# Design review: an antibody Fv against a halobacterial ASCH domain-containing protein

Target, an ASCH domain-containing protein from Halobacteria: MSEIDADDILPNDRVQQSVSDGEITQLTRGASNRYATEGDTFEIDGDAFEVAGVERRTLGDFTDADARREGSESLAAYKRRMQRVHPGDFTWDDTDEVLTYRFDRVD

Starting Fv: VH: EVQLVESGGGLVKPGGSLRLSCAASGFTFSKHNMHWVRQTPEKRLEWVATINQGGDRTYFPDSVKGRFTISRDNAKNSLYLQMNSLRAEDTAVYYCARLYKPPRRWSIRFMDVWGQGTTVTVSS VL: DIVMTQTPLSLSVTPGQPASISCKSSQRLLNYFLQNVLNWYLQKPGQSPQLLIYYASNRYSGVPDRFSGSGSGTDFTLKISRVEAEDVGVYYCMQQLQVPKTFGGGTKVEIK

Structure prediction before any mutation:
């Protein structure tokens, strides 16, 4: 596929560090844009990663396991984190369309 | 037709109180976060308060925190702003506005509908 | 607080000519979802504000395509490709990244 910039899909240094540490193996974005394709590669501080999959689904499909792959203890904790980072604006809606990106370390 | 109508503005002395109301129609009020925004005599726009759908989370700037309370009654499609300890700098036109969330769009929210405004004048 | 600075303060435009309004924020407006949460409003004389552009570049429903928004980082622009008489009023940018939500000081657009 292609080499992409980690900044194209991972929103900030904290998320990138969490991917690099293995704490996050998955990240979910709104489906209005596609930020990466399966097989794309990127680097974080010289370490190589691959987009191992991209799945279109709804937030209603999101589970506790998804939340853990994205760095939260549970779905409830994930929802609280989303509200905390978007005060006054965020509302969870099970019908929202999303793309879920999975990452693997390559090396 | 989506409509928001504010009421309850008037003339009040410093230190006084007023309660503003906003009547909503033409949409499912209970599915939307709501805002109050004011416009000063100098035409500056200032965000004043936000309340979530359920009414259990509220947000305020420091300039009004502790003096203003926002509430909603979803059964009556009504939003309220209780203003206490009013000061001259609270003089403004107060608008209510809905935060719209498009169907099936994650993370997309914006204030799309504003009411006509109600005028609050705080002076001796 | 995120300070929003608009230029110019006022703009006098010949009908049919383009207009451009700048909005600069004191910090980047990119959210967790990789969106620039900068909105543009128009307040026509005697009216309440109406939404033109959301999230930097998306036209709100019913807004003519002569209006366009762009920008990255801290610098954002609203352009009107051909100004019409109905476009007269005060234009405000607004950041929606964090509380307190803050507005620019406004740009008055007039026909000359």
């Amino acid at each position: 596929m292609s080499e992409i910039d980690a900044d194209d899909i991972l929103p900030n240094d904290r998320v990138q560090q969490s991917v690099s540490d293995g704490e996050i193996t998955q990240l979910t974005r709104g489906a209005s844009n596609r930020y990466a394709t399966e097989g794309d590669t990127f680097e974080i501080d010289g370490d190589a990663f691959e987009v191992a999959g991209v799945e279109r689904r709804t937030l209603g499909d999101f589970t506790d396991a998804d939340a853990r792959r994205e760095g939260s203890e549970s779905l409830a904790a994930y929802k609280r984190r989303m509200q905390r980072v978007h005060p006054g604006d965020f509302t969870w809606d099970d019908t929202d369309e999303v793309l879920t990106y999975r990452f693997d370390r390559v090396d | 037709e989506v409509q928001l109508v504010e009421s309850g503005g008037g003339l009040v002395k410093p230190g006084g109180s007023l309660r503003l109301s906003c009547a909503a129609s033409g949409f499912t009020f209970s599915k939307h976060n709501m805002h109050w925004v004011r416009q000063t005599p100098e035409k500056r726009l200032e965000w004043v308060a936000t309340i979530n759908q359920g009414g259990d989370r509220t947000y305020f700037p420091d300039s009004v925190k502790g003096r203003f309370t926002i509430s909603r009654d979803n059964a009556k499609n009504s939003l309220y702003l209780q203003m206490n300890s009013l000061r001259a700098e609270d003089t403004a036109v107060y608008y209510c506005a809905r935060l719209y969330k498009p169907p099936r769009r994650w993370s997309i929210r914006f204030m799309d509908v504003w009411g006509q405004g109600t005028t609050v004048t705080v002076s001796s | 607080d995120i300070v929003m600075t608009q230029t110019p303060l006022s703009l006098s435009v010949t009908p049919g000519q383009p207009a451009s309004i700048s909005c600069k924020s004191s910090q980047r407006l990119l959210n967790y979802f990789l969106q620039n949460v900068l909105n543009w409003y128009l307040q026509k004389p005697g009216q309440s504000p109406q939404l033109l552009i959301y999230y930097a570049s998306n036209r709100y429903s019913g807004v003519p395509d002569r209006f366009s928004g762009s920008g990255s980082g801290t610098d954002f622009t609203l352009k009107i490709s051909r100004v019409e008489a109905e476009d007269v009023g005060v234009y405000y940018c607004m950041q929606q990244l964090q509380v307190p939500k803050t507005f620019g000081g406004g740009t008055k657009v007039e026909i000359k």

The site centred on a target loop running from H86 to D96, which carries the acidic residues D89, D93 and D96. Around it lay strand residues L27 to G30, E97 and V98, a helical surface including M82, Q83 and V85, and a patch near I9 and P11. In the starting design, CDR-H3 reached the strands and the acidic residues, CDR-L1 lay across P11, M82 and H86, and CDR-H1, CDR-H2 and CDR-L3 gathered around G88 and D89.

All structures and outcomes here were computed by a prediction model, not measured, and real binding may differ. Binder residues are marked VH or VL and numbered sequentially along each chain; unmarked residues belong to the target.

## 1. VH Q53P

Proline replaced VH Q53, a CDR-H2 residue that only grazed target T91. The variant was a poorer predicted binder than the start, which remained the working design. It could not be placed reliably on the target. With so little contact to lose, the cost may have come from proline restricting the loop's backbone.

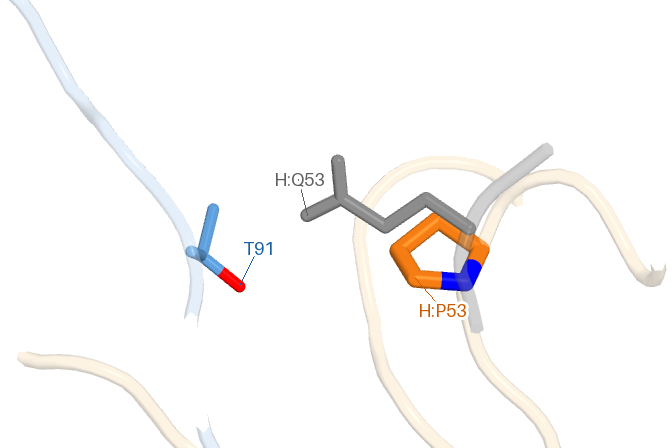
VH Q53P beside target T91, with the old side chain in gray, the new one in orange and the target's residues in blue. Only one of the repeated predictions is pictured each time, with dashes for its possible hydrogen bonds; the text follows the consensus of the predictions, so the two can differ.

## 2. VH R104G

VH R104 in CDR-H3 lay against target E97, forming a salt bridge and a backbone-to-backbone hydrogen bond with it. Changing it to glycine gave a far poorer predicted binder, and the arginine stayed. No dependable complex emerged. Glycine removes the side chain and adds flexibility, either of which could have undermined the pairing with the target strand.

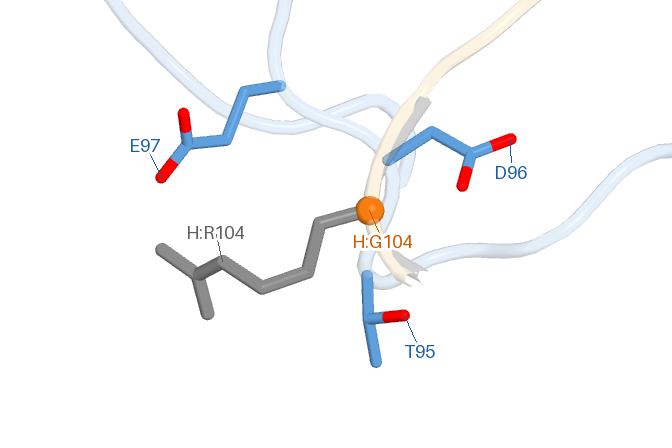
VH R104G with target T95, D96 and E97.

## 3. VH S107N

VH S107, also in CDR-H3, had no consistent contact with the target. With asparagine there, the Fv was a better predicted binder and became the working design.

The asparagine only brushed G30. Elsewhere, VH R57 gained a hydrogen bond to Q83 and the VL F33 backbone gained one to Y35, while VH K101 lost its packing against D93. The benefit may therefore have been indirect, through a small shift in how the loops sat.

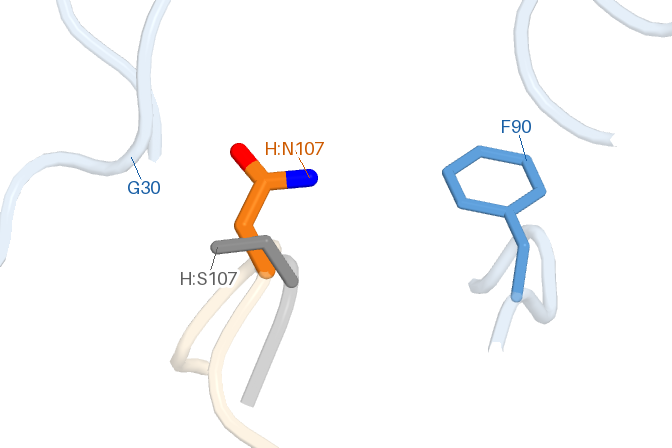
VH S107N near target G30 and F90.

## 4. VL Y32R

This change put arginine at VL Y32 in CDR-L1, whose ring rested against P11, V15 and M82 while its backbone hydrogen-bonded to R29. The result was a far poorer predicted binder and was set aside. The backbone bond survived, but the packing disappeared and the new positive charge sat close to target R81. Lost hydrophobic contact and charge repulsion probably both contributed.

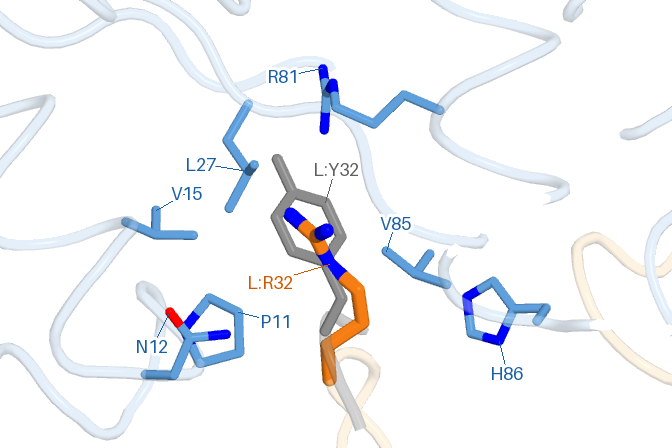
VL Y32R among target residues including P11, V15, R81 and V85.

## 5. VH K101L

Leucine replaced VH K101, the CDR-H3 lysine that formed salt bridges with D93 and D96. This made a much poorer predicted binder, so the lysine was retained. Leucine settled against T91, and VL Q96 lost a hydrogen bond to D89. A nonpolar contact apparently could not make up for charge pairing with this acidic loop.

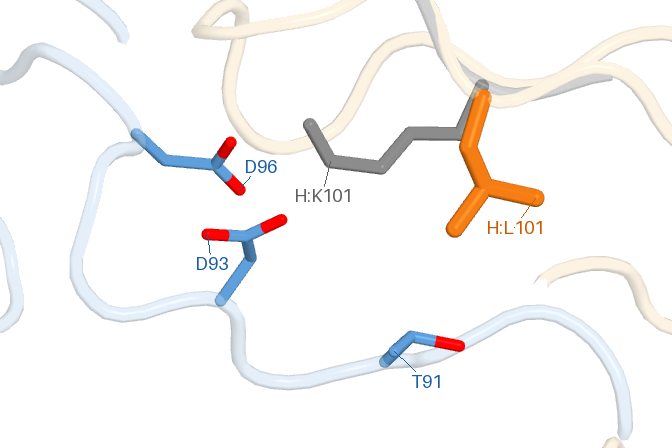
VH K101L with target T91, D93 and D96.

## 6. VH W106A

VH W106 in CDR-H3 was nestled among T28, R29, G30, L59, M82, D96 and V98. Cutting it back to alanine produced a far poorer predicted binder, which was dropped. Its position on the target was uncertain. A methyl group presumably left this broad surface uncovered and offered no polar interaction in return.

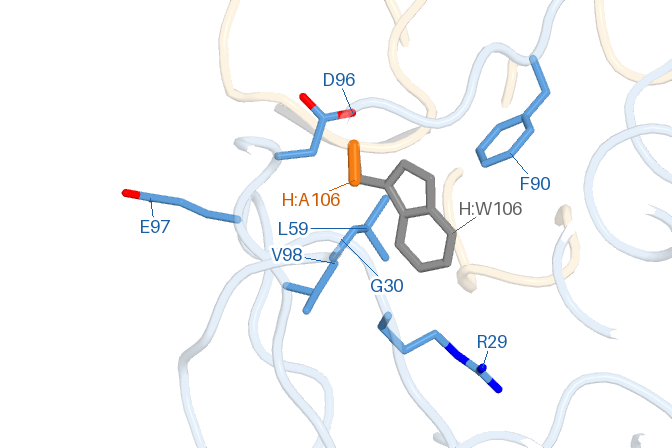
VH W106A among target residues including R29, G30, L59, D96 and V98.

## 7. VH R57E

VH R57 in CDR-H2, hydrogen-bonded to Q83, was changed to glutamate. The variant was a better predicted binder, and the change joined VH S107N in the working design.

Glutamate also hydrogen-bonded to Q83 and pressed against it, while VH W106 lost contact with M82. A glutamine amide can both donate and accept hydrogen bonds, so it can partner either residue. The shorter side chain may have fitted more easily, though the contacts do not fully explain the gain.

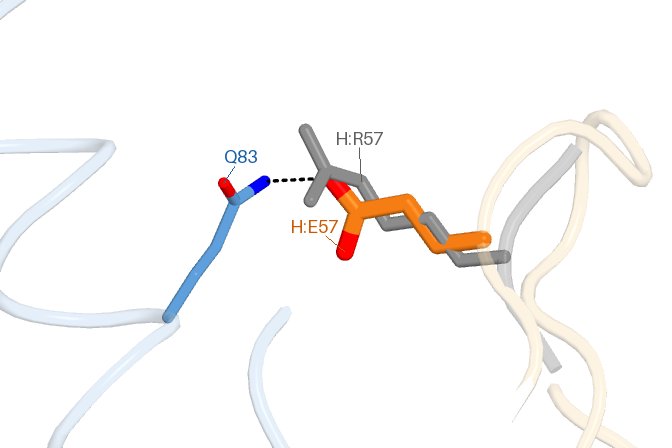
VH R57E beside target Q83.

## 8. VH R109Y

Tyrosine replaced VH R109 in CDR-H3, which lay against D89 and hydrogen-bonded to that residue's backbone and to T91. A better predicted binder resulted, and the working design became VH S107N/R57E/R109Y.

The tyrosine rested against H86, D89 and F90 and hydrogen-bonded to the T91 backbone. VH N107 now touched and hydrogen-bonded to H86, and VH K101 regained its packing against D93. Packing was lost between VH Y59 and P87 and between VL Q96 and D89. Despite the nearby acids, this spot seemed to suit an aromatic ring with a polar tip better than a positive charge.

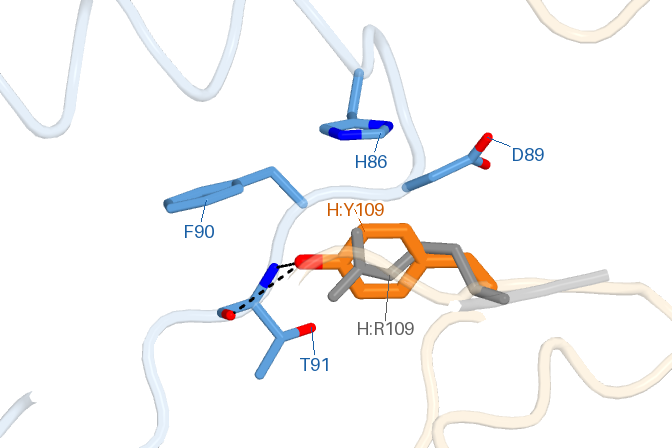
VH R109Y with target H86, D89, F90 and T91.

## 9. VL L97Y

VL L97 in CDR-L3 made only glancing contact with V85 and P87. With tyrosine in its place, the Fv was neither a better nor a poorer predicted binder, and leucine stayed. The ring was just as peripheral, which probably explains the result. H86 gained a hydrogen bond with VL Q35 but lost the one with VH N107.

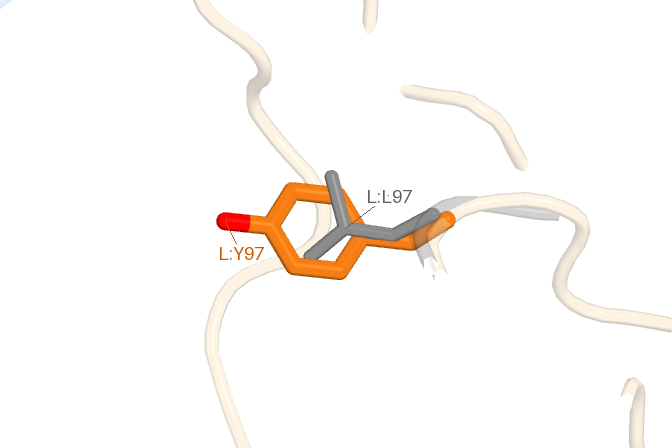
VL L97Y, with no target residue close enough to be drawn.

## 10. VL Q96K

Lysine replaced VL Q96, a CDR-L3 residue hydrogen-bonded to D89. The variant was a comparable predicted binder and was not carried forward. Lysine formed a salt bridge with D89, and VL Q35 gained a hydrogen bond to H86. Since VL K101 already paired with D89, another positive charge may have added little.

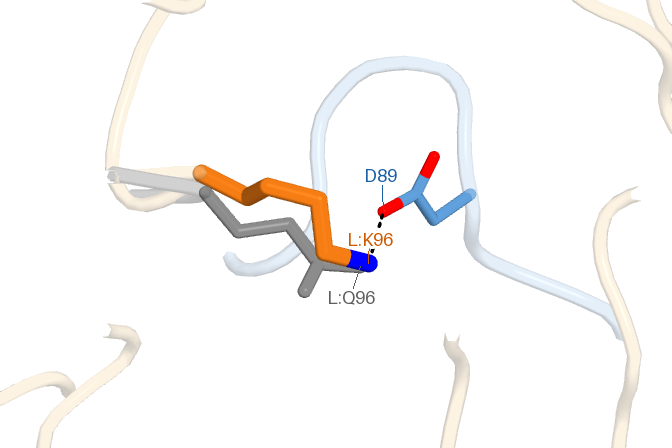
VL Q96K beside target D89.

## 11. VH Q53P

VH Q53, still only skimming T91, was changed to proline in the current working design. This variant was about as good a predicted binder, and glutamine was kept. Proline sat against T91, and VH N33 gained contact with D89. The same change had hurt the starting design, so the changes adopted since then may have made the interface more tolerant of a constrained CDR-H2.

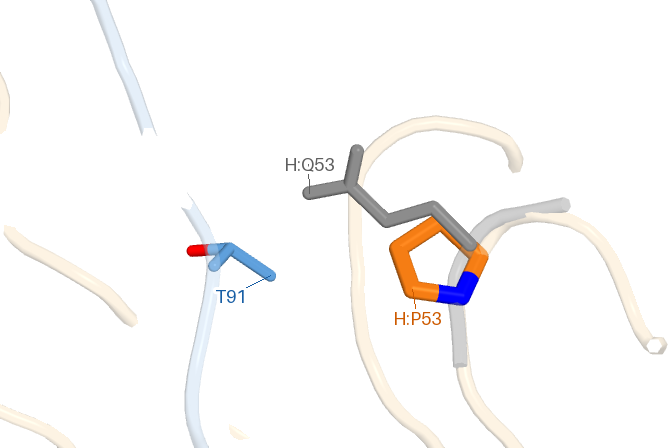
VH Q53P next to target T91.

## 12. VL N31M

VL N31 in CDR-L1, which rested against V85, became methionine. The Fv was a far poorer predicted binder, and the change was discarded.

Methionine made only faint contact with N12, and its neighbours rearranged. VL Y32 lost P11 and moved its backbone hydrogen bond from R29 to N12, VL F33 lost V85, and VL L34 picked up V85 and H86. The small polar asparagine probably helped hold CDR-L1 in a shape that seated its aromatic residues.

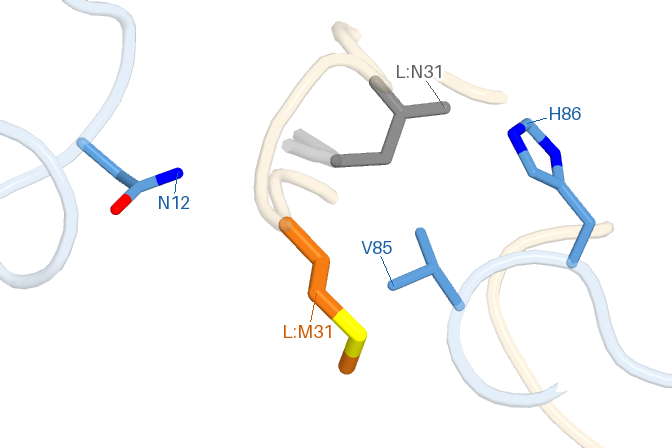
VL N31M with target N12, V85 and H86.

## 13. VL V99Y

This variant carried tyrosine at VL V99, a CDR-L3 residue in contact with P87. It was a poorer predicted binder, leaving the working design unchanged.

Tyrosine lay against P87 and G88 and hydrogen-bonded to the P87 backbone. However, VL K101 lost its own bond to that backbone, and VH K101 lost its packing against D93. The larger ring may have made its contacts at the expense of more useful ones.

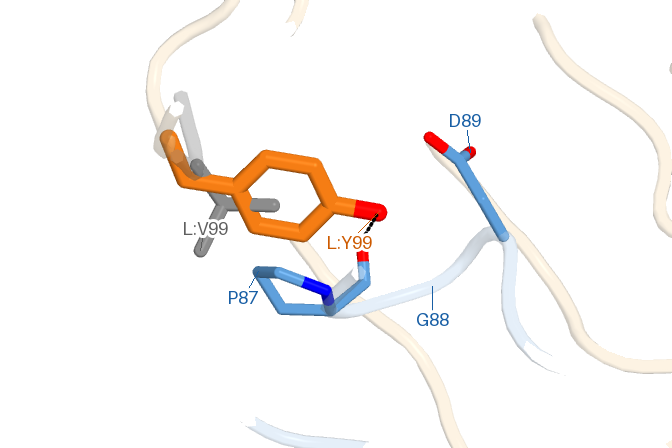
VL V99Y with target P87, G88 and D89.

## 14. VH W106N

Asparagine replaced VH W106, which at this stage touched T28, R29, G30, L59, Y78, D96 and V98. As a predicted binder the variant was roughly level with the working design, which kept its tryptophan.

Asparagine retained contact with G30, D96 and V98 and added a hydrogen bond to D96. VH Y109 gained packing against T91, while VH R104 lost its backbone bond to D96 and VL N31 lost V85. The new polar contact, unavailable to alanine, may have offset the smaller surface. Alanine was tested before VH R57E/R109Y, however, so the background could also have mattered.

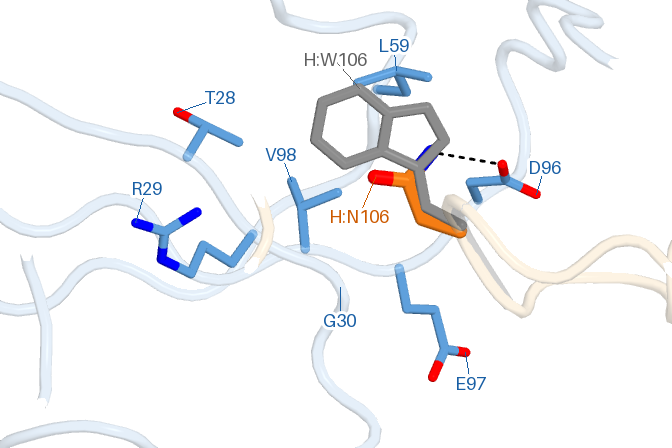
VH W106N among target residues including G30, L59, D96 and V98.

## 15. VH R104N

VH R104 still lay against E97 and formed a salt bridge with it, and its backbone hydrogen-bonded to D96 and E97. Changing it to asparagine gave a similar predicted binder, and arginine was kept.

Of those contacts only the salt bridge disappeared, and VH W106 gained contact with F90. Backbone pairing and packing thus seemed to matter more than charge. Glycine may have supported them less well, although it was tested only in the starting design.

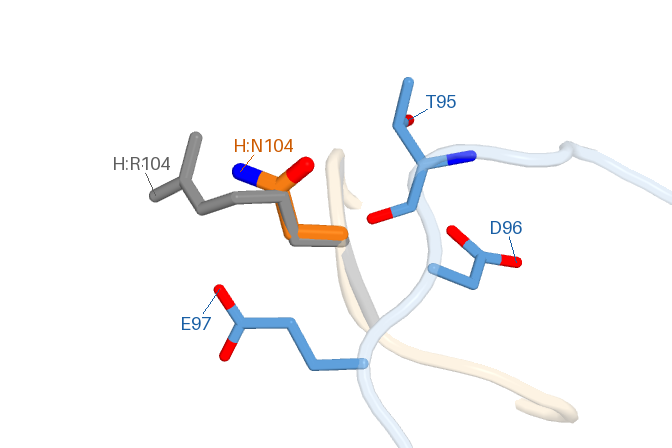
VH R104N with target T95, D96 and E97.

## The final design

The best design overall was VH S107N/R57E/R109Y, from variant 8, with VL unchanged. It was a far better predicted binder than the start, and its interface was modelled with confidence.

Final Fv: VH: EVQLVESGGGLVKPGGSLRLSCAASGFTFSKHNMHWVRQTPEKRLEWVATINQGGDETYFPDSVKGRFTISRDNAKNSLYLQMNSLRAEDTAVYYCARLYKPPRRWNIYFMDVWGQGTTVTVSS VL: DIVMTQTPLSLSVTPGQPASISCKSSQRLLNYFLQNVLNWYLQKPGQSPQLLIYYASNRYSGVPDRFSGSGSGTDFTLKISRVEAEDVGVYYCMQQLQVPKTFGGGTKVEIK

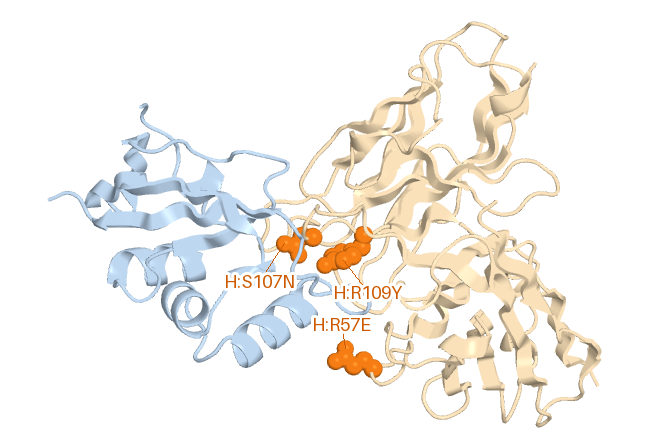
The whole final complex, with the target in pale blue, the binder in pale orange and the side chains that differ from the start as orange spheres.

## What this target wants from a binder

In CDR-H3, the predictions favored a positive charge at VH 101 facing D93 and D96, asparagine at VH 107 beside H86, and tyrosine at VH 109 against H86, D89 and F90. Arginine or asparagine at VH 104 maintained the backbone pairing with E97. VH 106 accepted either tryptophan's broad packing or asparagine's smaller contact with a hydrogen bond. In CDR-H2, glutamate was favored over arginine at VH 57, opposite Q83.

On VL, the predictions favored asparagine at VL 31, an aromatic ring at VL 32 over P11, V15 and M82, and compact valine at VL 99. Either glutamine or lysine at VL 96 served as a partner for D89, and enlarging the peripheral VL 97 brought no gain.

They argued against a positive charge near target R81, leucine at VH 101, methionine at VL 31, a bulky ring at VL 99, and stripping VH 104 or VH 106 down to a minimal residue. Proline at VH 53 was neutral at best.